Minibinder variants against a Nocardia HTH MarR-type domain-containing protein

The target was an HTH MarR-type domain-containing protein from Nocardia.

Target sequence: MSTIVGGFATLHGALRAAERSWLRHLDAALCARQLSADQWAMLSKLSDQVGVTMSELAARAQLPPSSATRHADALAERGLIFRIAAEDDRRRILIGLTKRGTELVESVRCEESRAEEELRKRIGARSHAELLRLLEMVTDVPVAD

Starting binder sequence: MKDYKKPARLFIKLLKYFNKNVGYDPDDEDDVENAGKFLAKLMEKGGSPDGFRDVIKDDGKTNLSSKESKEALKLADELLEEYEKYLKSMKEE

This is the structural model for those sequences.
């Protein structure tokens, strides 16, 4: 157990600490809604992109295919996603959010927005905007989607 | 696109027969937009409007009553007709 003098020694350490602190807000919102982080990753991608195959969803959520399938089964059982095939070919099954699923995603994002506003209040709007700008500068490529 | 709304609304109505939990409302413009995008993706991935009819007719897959199956088949036929009109309008652009 030791405290690093002067706070963070490196950018990597600072980013890791900040992310862990931020994820506590998300974890609380997910726990209240009985969602795992992996399930949230899948739901979030379904909100971003309408109609994806199981393989596309697994890849975009960065999950092994077997894990994504088990989570999809659980989410469907809860009425949060639906799966439809246009023909009897299981490779062409598309996954979408139900209306309940959409509302659940929106409620988590509302909690994230509230947390973002609290951060903005704590450090000031100018500092918040500058922080985001500086983080963008250290991020060198767009995320392929 | 304004032309996609009629097939999107028919698709919403048809979805209720495949999954009771979908919950889309054909009078909610956000739901109509999402349904239209989903329908377009389904067709892009090689789906066929005829495929809905095959699924509805498949014994034991949908748990539909005889009345519900007739309603779903009618909606599937209307969707096929309206989707073909939509595609024709897109090619004329």
């Amino acid at each position: 157990m030791s405290t690093i003098v002067g706070g963070f020694a490196t950018l990597h350490g600072a980013l890791r600490a900040a992310e862990r602190s931020w994820l506590r807000h998300l974890d609380a919102a997910l726990c209240a809604r009985q969602l795992s982080a992996d399930q949230w990753a899948m739901l979030s991608k379904l909100s971003d992109q309408v109609g994806v195959t199981m393989s596309e969803l697994a890849a975009r959520a960065q999950l092994p295919p077997s894990s994504a399938t088990r989570h999809a089964d659980a989410l469907a059982e809860r009425g949060l996603i639906f799966r439809i095939a246009a023909e009897d070919d299981r490779r062409r099954i598309l996954i979408g959010l139900t209306k309940r699923g959409t509302e659940l995603v929106e409620s988590v994002r509302c909690e994230e927005s509230r947390a973002e506003e609290e951060l903005r209040k704590r450090i000031g709007a100018r500092s918040h905007a500058e922080l985001l700008r500086l983080l963008e500068m250290v991020t060198d490529v767009p995320v392929a989607d | 696109m304004k032309d996609y709304k009629k097939p999107a609304r028919l698709f919403i109505k048809l979805l209720k027969y495949f999954n009771k939990n979908v919950g889309y409302d054909p009078d909610d413009e956000d739901d109509v937009e999402n349904a239209g995008k989903f329908l377009a993706k389904l067709m892009e991935k090689g789906g066929s409007p005829d495929g809905f009819r095959d699924v509805i007719k498949d014994d034991g897959k949908t748990n539909l009553s005889s009345k519900e199956s007739k309603e779903a088949l009618k909606l599937a036929d209307e969707l096929l007709e309206e989707y073909e009109k939509y595609l024709k309008s897109m090619k004329e652009e």

All structures and binding outcomes described here came from computational prediction, and none was measured.

The L15Y variant came out far behind the starting design, which served as the reference, in the prediction. Leu15, in the binder's first helix, had rested against Ile84 on a target strand, whereas the tyrosine variant could not be placed reliably on the target. A bulky ring ending in a polar hydroxyl may have suited that nonpolar spot poorly.

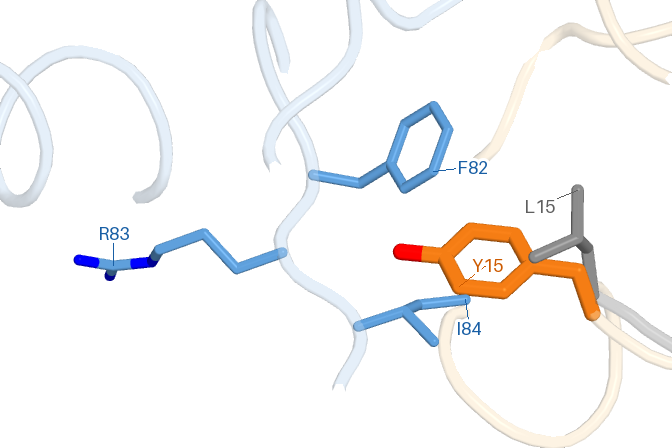
L15Y overlaid on the reference pose near target Phe82, Arg83 and Ile84, with the old side chain gray, the new one orange and target residues blue. Here and below, any dashes link polar atoms that lie close in one sampled model; the description keeps to bonds found in a majority of the models.

With L15Q, D31K, K45R and K61S together, predicted binding was much weaker. No dependable binding mode emerged. In the reference, binder Asp31 and Lys45 had formed salt bridges with target Lys99 and Glu56, respectively, while Lys61 only grazed target Asp88. Putting a positive charge beside Lys99 or a polar glutamine beside Ile84 could have hurt, but the effects could not be separated.

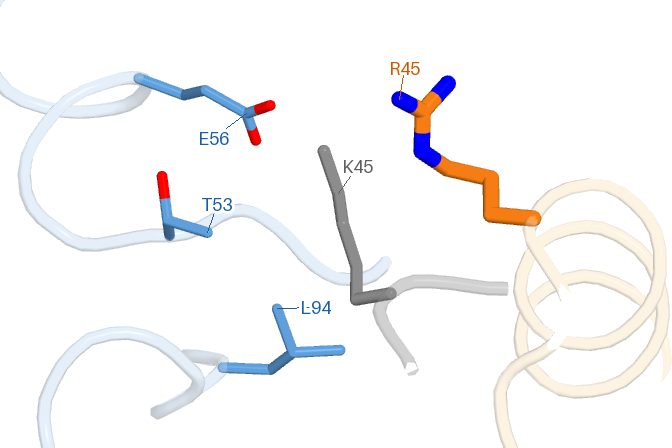
K45R overlaid on the reference pose, with target Thr53, Glu56 and Leu94.

N21D left predicted binding about the same and was not kept. This binder loop residue lay against target Gly79 as either asparagine or aspartate, and binder Phe38 picked up a contact with target Ile84. The similarly shaped side chain apparently served just as well, its new charge making little difference.

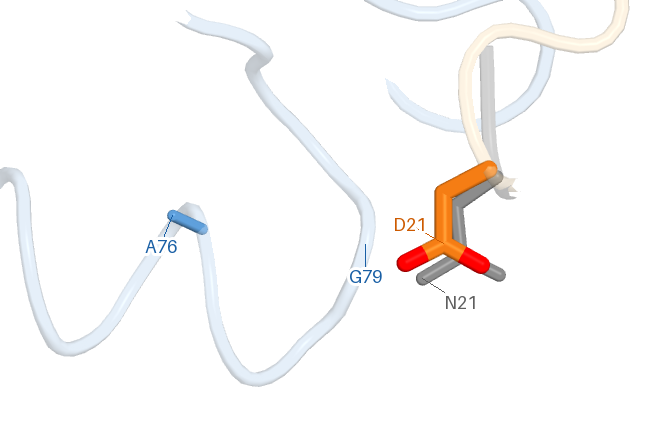
N21D with target Ala76 and Gly79.

V22H was predicted to destabilize the complex severely. The binder's loop residue Val22 had packed on target Phe82 and made a backbone-to-backbone hydrogen bond with target Lys99. Histidine kept both and also reached target Thr98 and Arg100, but the binder shifted. Although new contacts formed elsewhere, binder Leu15, Lys37 and Phe38 lost theirs with target Ile84, Val50 and Gly51, respectively. The larger ring probably fitted only at the expense of packing across the interface.

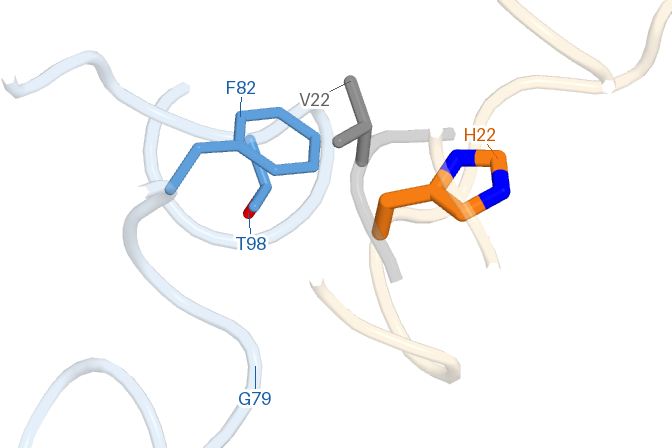
V22H with target Gly79, Phe82 and Thr98.

The L15F variant came out level with the reference in the prediction and was not adopted. Phenylalanine retained the contact with target Ile84 and extended to Phe82. Binder Phe38 also gained Ile84, while binder Asn19 lost Phe82. Since this ring was tolerated, the trouble with tyrosine probably lay in its hydroxyl.

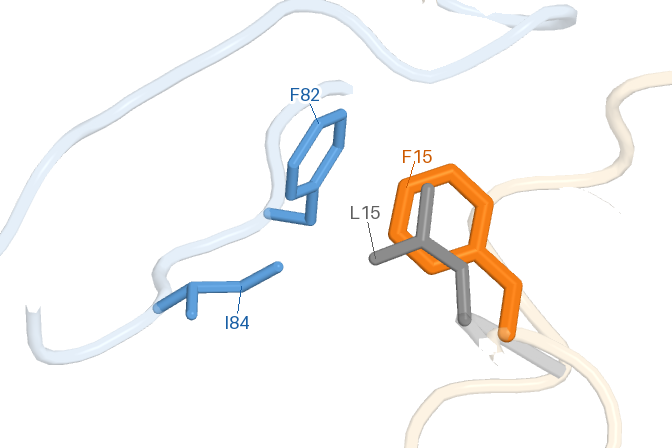
L15F with target Phe82 and Ile84.

Combining G23L, F38M, K45R and G46A made predicted binding far weaker. The model found no convincing pose. Phe38, in the binder's second helix, had covered a largely nonpolar target patch formed by Val50, Gly51, Phe82, Leu94, Ile95 and Gly96, which flexible methionine might fill less well. However, the variant also altered the residue paired with target Glu56 and added side chains to two glycines at the interface margin, so the cause remained open.

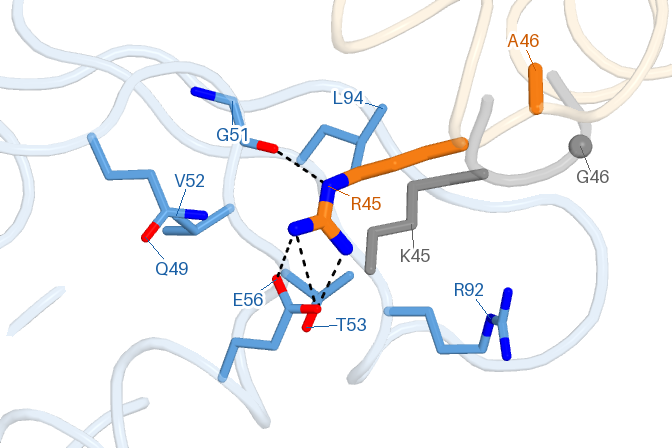
K45R and G46A with target residues including Thr53, Glu56, Arg92 and Leu94.

A variant carrying Y24M, K37Y, K45Q and G51Y fell far behind in the prediction. Its position on the target was uncertain. Binder Tyr24 had hydrogen-bonded to the backbone of target Leu97 and leaned on Thr98 and Lys99, and methionine had no hydroxyl to offer. Glutamine at binder position 45 also removed the charge facing target Glu56. Binder Lys37 had touched target Val50, while the binder's own Gly51 had no lasting contact. No single mutation could be blamed.

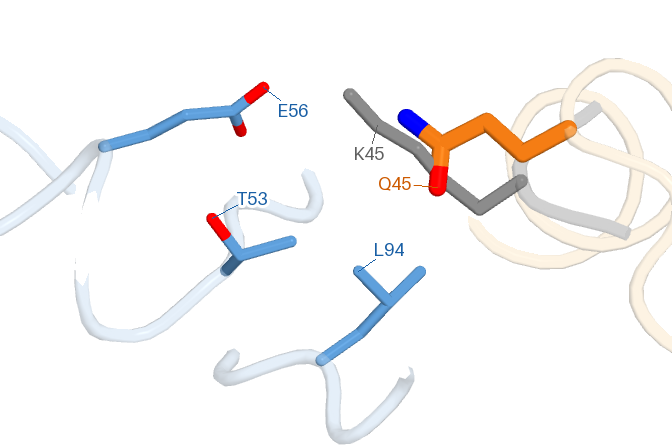
K45Q overlaid on the reference pose, with target Thr53, Glu56 and Leu94.

F38W was predicted to destabilize the complex greatly. Where phenylalanine had nestled between the target's Val50 loop and the strands bearing Phe82 and Leu94, tryptophan gave no reliable bound arrangement. Both side chains are aromatic, so the larger indole ring was probably a poor match for the space available.

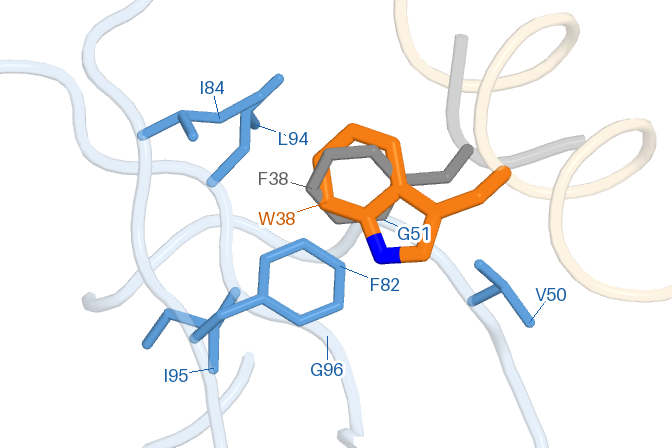
F38W with target Val50, Gly51, Phe82, Ile84, Leu94, Ile95 and Gly96.

Predicted binding was weaker with K41Y. Lys41, in the binder's second helix, had only brushed target Val50, Gly51 and Leu94. Tyrosine packed against target Gln49, Gly51 and Val52 and hydrogen-bonded to Glu56, and binder Phe18 gained a contact with target Ile84. Binder Lys45, however, came away from target Leu94. The rigid ring may have disturbed its neighbors, although the contacts did not clearly explain the decline.

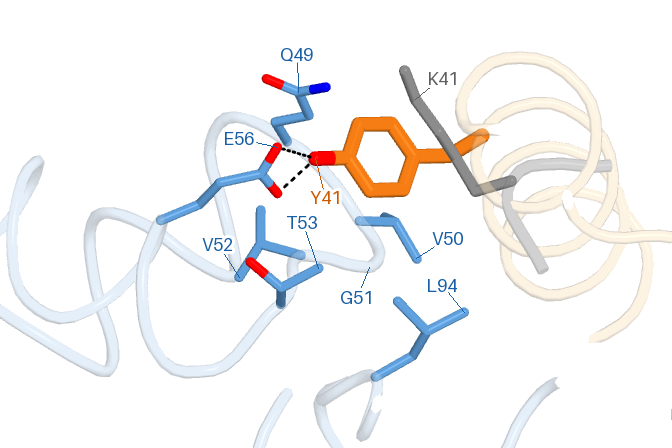
K41Y with target residues including Gln49, Gly51, Val52 and Glu56.

The K37F variant came out well behind in the prediction, by a large margin. Binder Lys37 had lain against Val50 in a target loop, and with phenylalanine the binder had no well-defined pose. Although valine is a plausible partner for a nonpolar group, a broad, rigid ring may have been too hard to accommodate here.

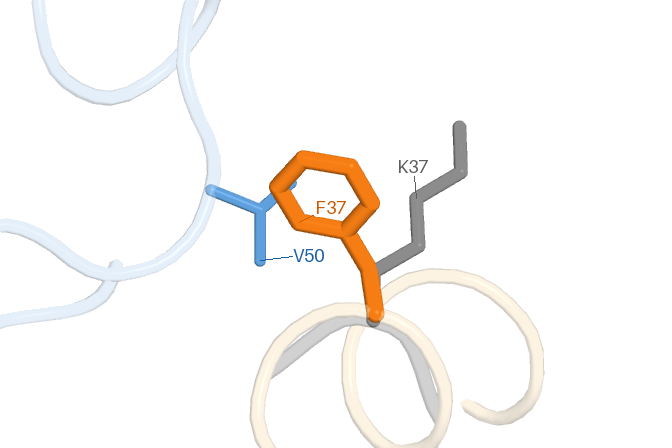
K37F overlaid on the reference pose, with target Val50.

With K45L, predicted binding was stronger, and this variant became the reference. Lysine at this site in the binder's second helix had paired with target Glu56 and packed on Leu94. Leucine gave up the salt bridge and made only light contact with target Thr53, Arg92 and Leu94, while binder Phe38 lost target Val50. These contacts did not account for the gain. Leucine may have favored the helix or sat more easily near positively charged Arg92, and the salt bridge was evidently dispensable.

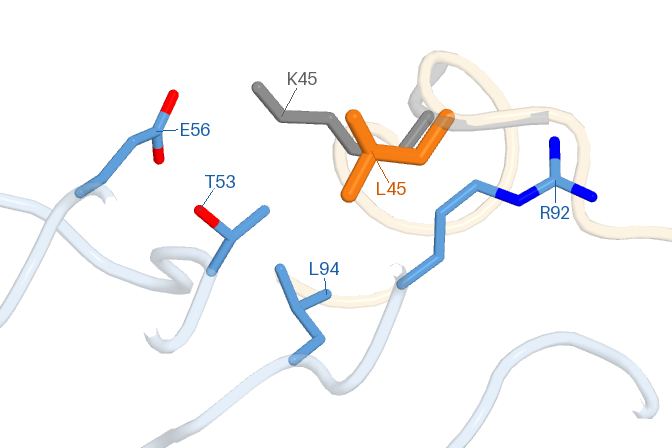
K45L with target Thr53, Glu56, Arg92 and Leu94.

Adding D54K, V55I, D59Q and T62Q produced a variant that came out ahead in the prediction, and all four were carried into the new reference. They lay in the binder's third helix, where none of the original residues had touched the target consistently. Ile55 now packed on target Ala86, which binder Leu42 no longer contacted. Gln59 lay against target Ile84 and hydrogen-bonded to the backbone of Ala85, while Lys54 and Gln62 stayed out of regular contact. The longer side chains at 55 and 59 plausibly extended the interface along this strand, though neither was tested alone.

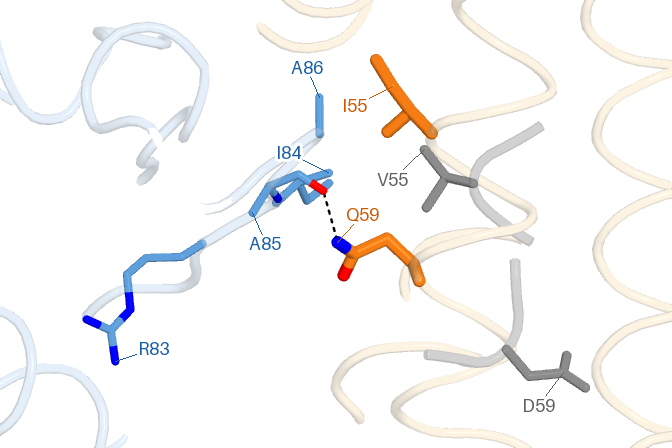
V55I and D59Q with target Arg83, Ile84, Ala85 and Ala86, the earlier binder overlaid on the new pose.

The combination of V22A, G23E, F38L and K41M was predicted to destabilize the complex sharply. No trustworthy pose was obtained. In the current reference, binder Phe38 also reached target Ile84, and binder Lys41 packed on target Gly51 and Leu94. Shrinking both Val22 and Phe38 may have left target Phe82 poorly covered, but the other two mutations could also have contributed.

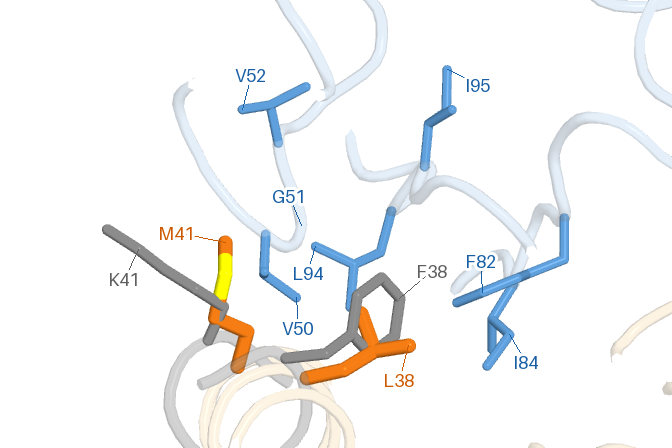
F38L and K41M with target residues including Gly51, Phe82, Ile84 and Leu94.

Predicted binding was also far weaker with F11M, V22D, L42F and D58S. The binder did not settle into a clear position. Its Phe11 and Asp58 had been marginal contacts, whereas Val22 had packed on target Phe82, and Leu42 on target Ile84 and Leu94. A charge beside Phe82 or crowding at position 42 were both possible explanations.

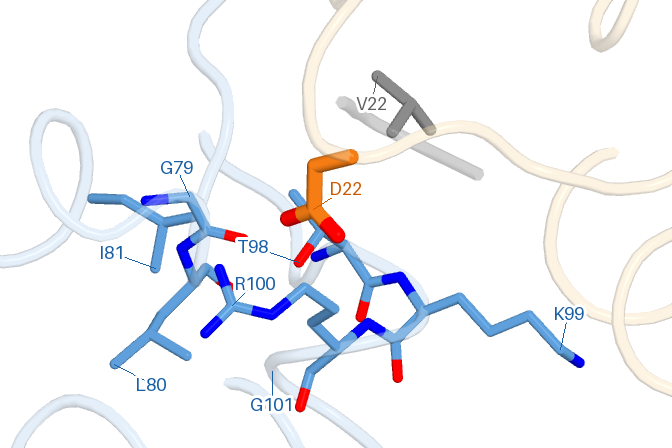
V22D overlaid on the reference pose, with target residues including Gly79, Thr98, Lys99 and Arg100.

The D28L variant came out behind the reference in the prediction. Asp28, in a binder loop, had formed a salt bridge with target Lys99, which leucine merely skimmed. Binder Tyr24 also lost target Thr98, and binder Lys41 lost target Gly51. Unlike the charge pair with Glu56, this one appeared to help hold the interface together.

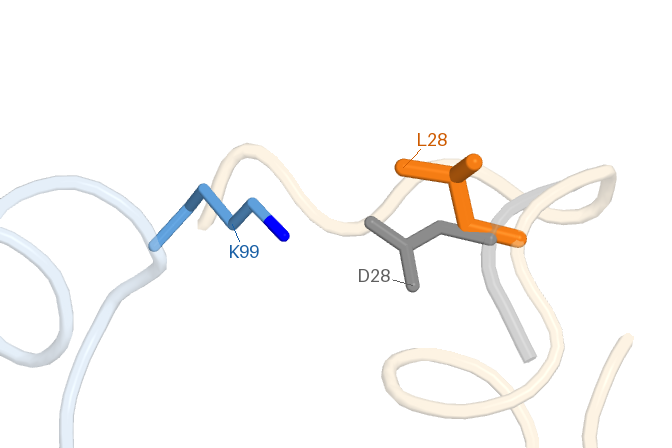
D28L with target Lys99.

K41R made no appreciable difference to predicted binding, and the reference kept its lysine. Arginine preserved the packing on target Gly51 and Leu94 and added a hydrogen bond to the Gly51 backbone. That bond may have gained little over the ones the same groups could make with water.

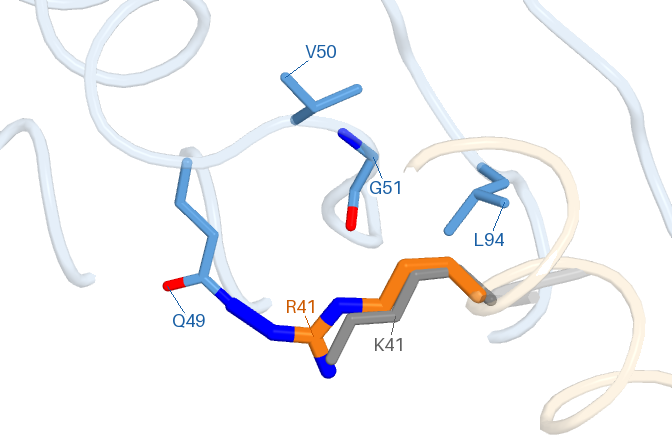
K41R with target Gln49, Val50, Gly51 and Leu94.

Y24R was predicted to destabilize the complex. Arginine kept the hydrogen bond to the backbone of target Leu97 and added others to the Thr98 backbone and to Thr102, while binder Phe38 regained target Val50. But tyrosine's packing on Thr98 disappeared, and a positive charge now sat close to target Lys99. Repulsion and the loss of the ring probably outweighed the extra bonds.

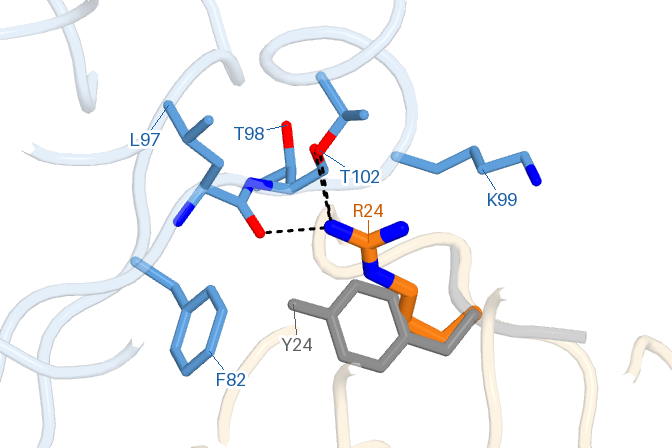
Y24R with target Phe82, Leu97, Thr98, Lys99 and Thr102.

With L15M, N34K, K37I and K41H, predicted binding was essentially unchanged, and the set was not retained. Binder Met15 packed on target Phe82, as leucine did in the current reference. Binder Ile37 maintained the contact with target Val50, and Lys34 engaged it more closely than asparagine had. Binder His41 stayed on target Gly51 and Leu94 and hydrogen-bonded to the Val50 backbone. These positions seemed to allow some variety, although opposing effects could have canceled.

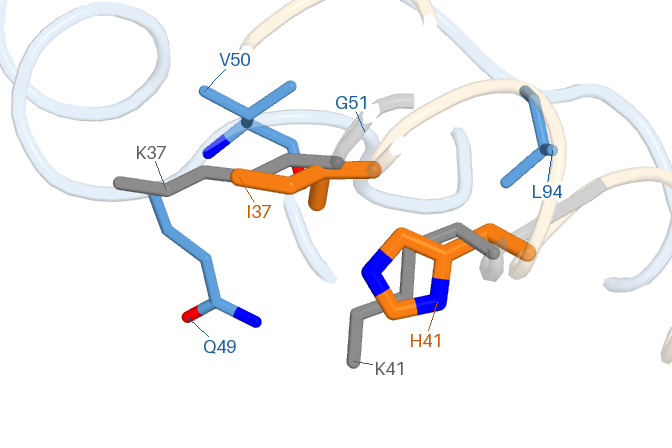
K41H and K37I with target Gln49, Val50, Gly51 and Leu94.

A variant with V22A, D28E, D31E and F38W came out far behind in the prediction. It lacked a credible binding mode. The glutamates preserved the binder's negative charges near target Lys99 but changed their reach, and alanine offered target Phe82 less surface. F38W had been very damaging alone in the starting design, so it may have been enough to explain this result.

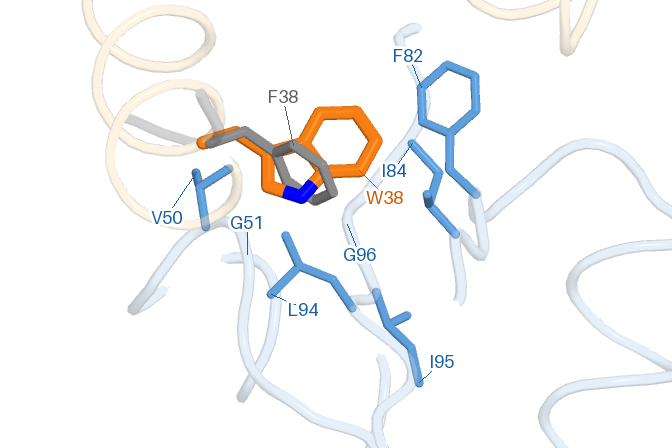
F38W with target Val50, Gly51, Phe82, Ile84, Leu94, Ile95 and Gly96.

The best design overall carried K45L, D54K, V55I, D59Q and T62Q. It came out ahead of the starting design in the prediction, and its interface was modelled with confidence.

Final binder sequence: MKDYKKPARLFIKLLKYFNKNVGYDPDDEDDVENAGKFLAKLMELGGSPDGFRKIIKDQGKQNLSSKESKEALKLADELLEEYEKYLKSMKEE

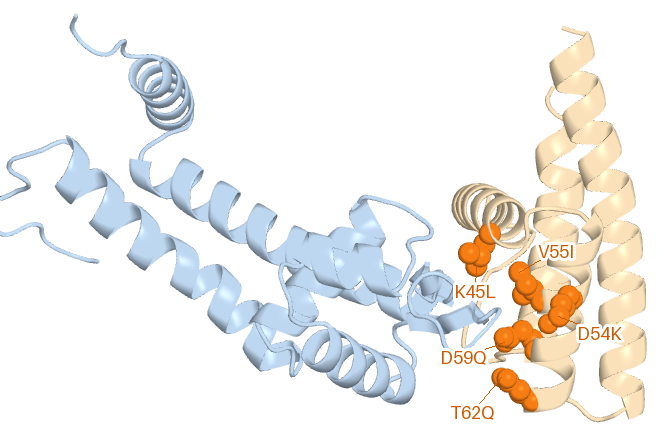
The final complex, with the target pale blue, the binder pale orange and side chains that differ from the start shown as orange spheres.

The predictions favored a binder that covered the target's Phe82, Ile84 and Leu94 with nonpolar side chains of suitable size. Binder Phe38 was central, supported by Val22, Leu42 and a hydrophobic residue at 15, where phenylalanine could replace leucine, as could methionine in a combined variant. Around target Lys99, they favored the backbone hydrogen bond from binder position 22, tyrosine at 24 and aspartate at 28, with Asp31 supplying another salt bridge. Leucine was preferred to lysine at binder position 45, where it ended up against target Arg92. Ile55 and Gln59, introduced as part of a group, brought the third helix onto target Ile84, Ala85 and Ala86.

On the binder, the predictions argued against tyrosine at 15 or 41, histidine at 22, phenylalanine at 37 and tryptophan at 38. They also disfavored removing negative charge from beside target Lys99 or adding positive charge there. Extra hydrogen bonds alone did not reliably strengthen predicted binding, particularly when existing packing was lost.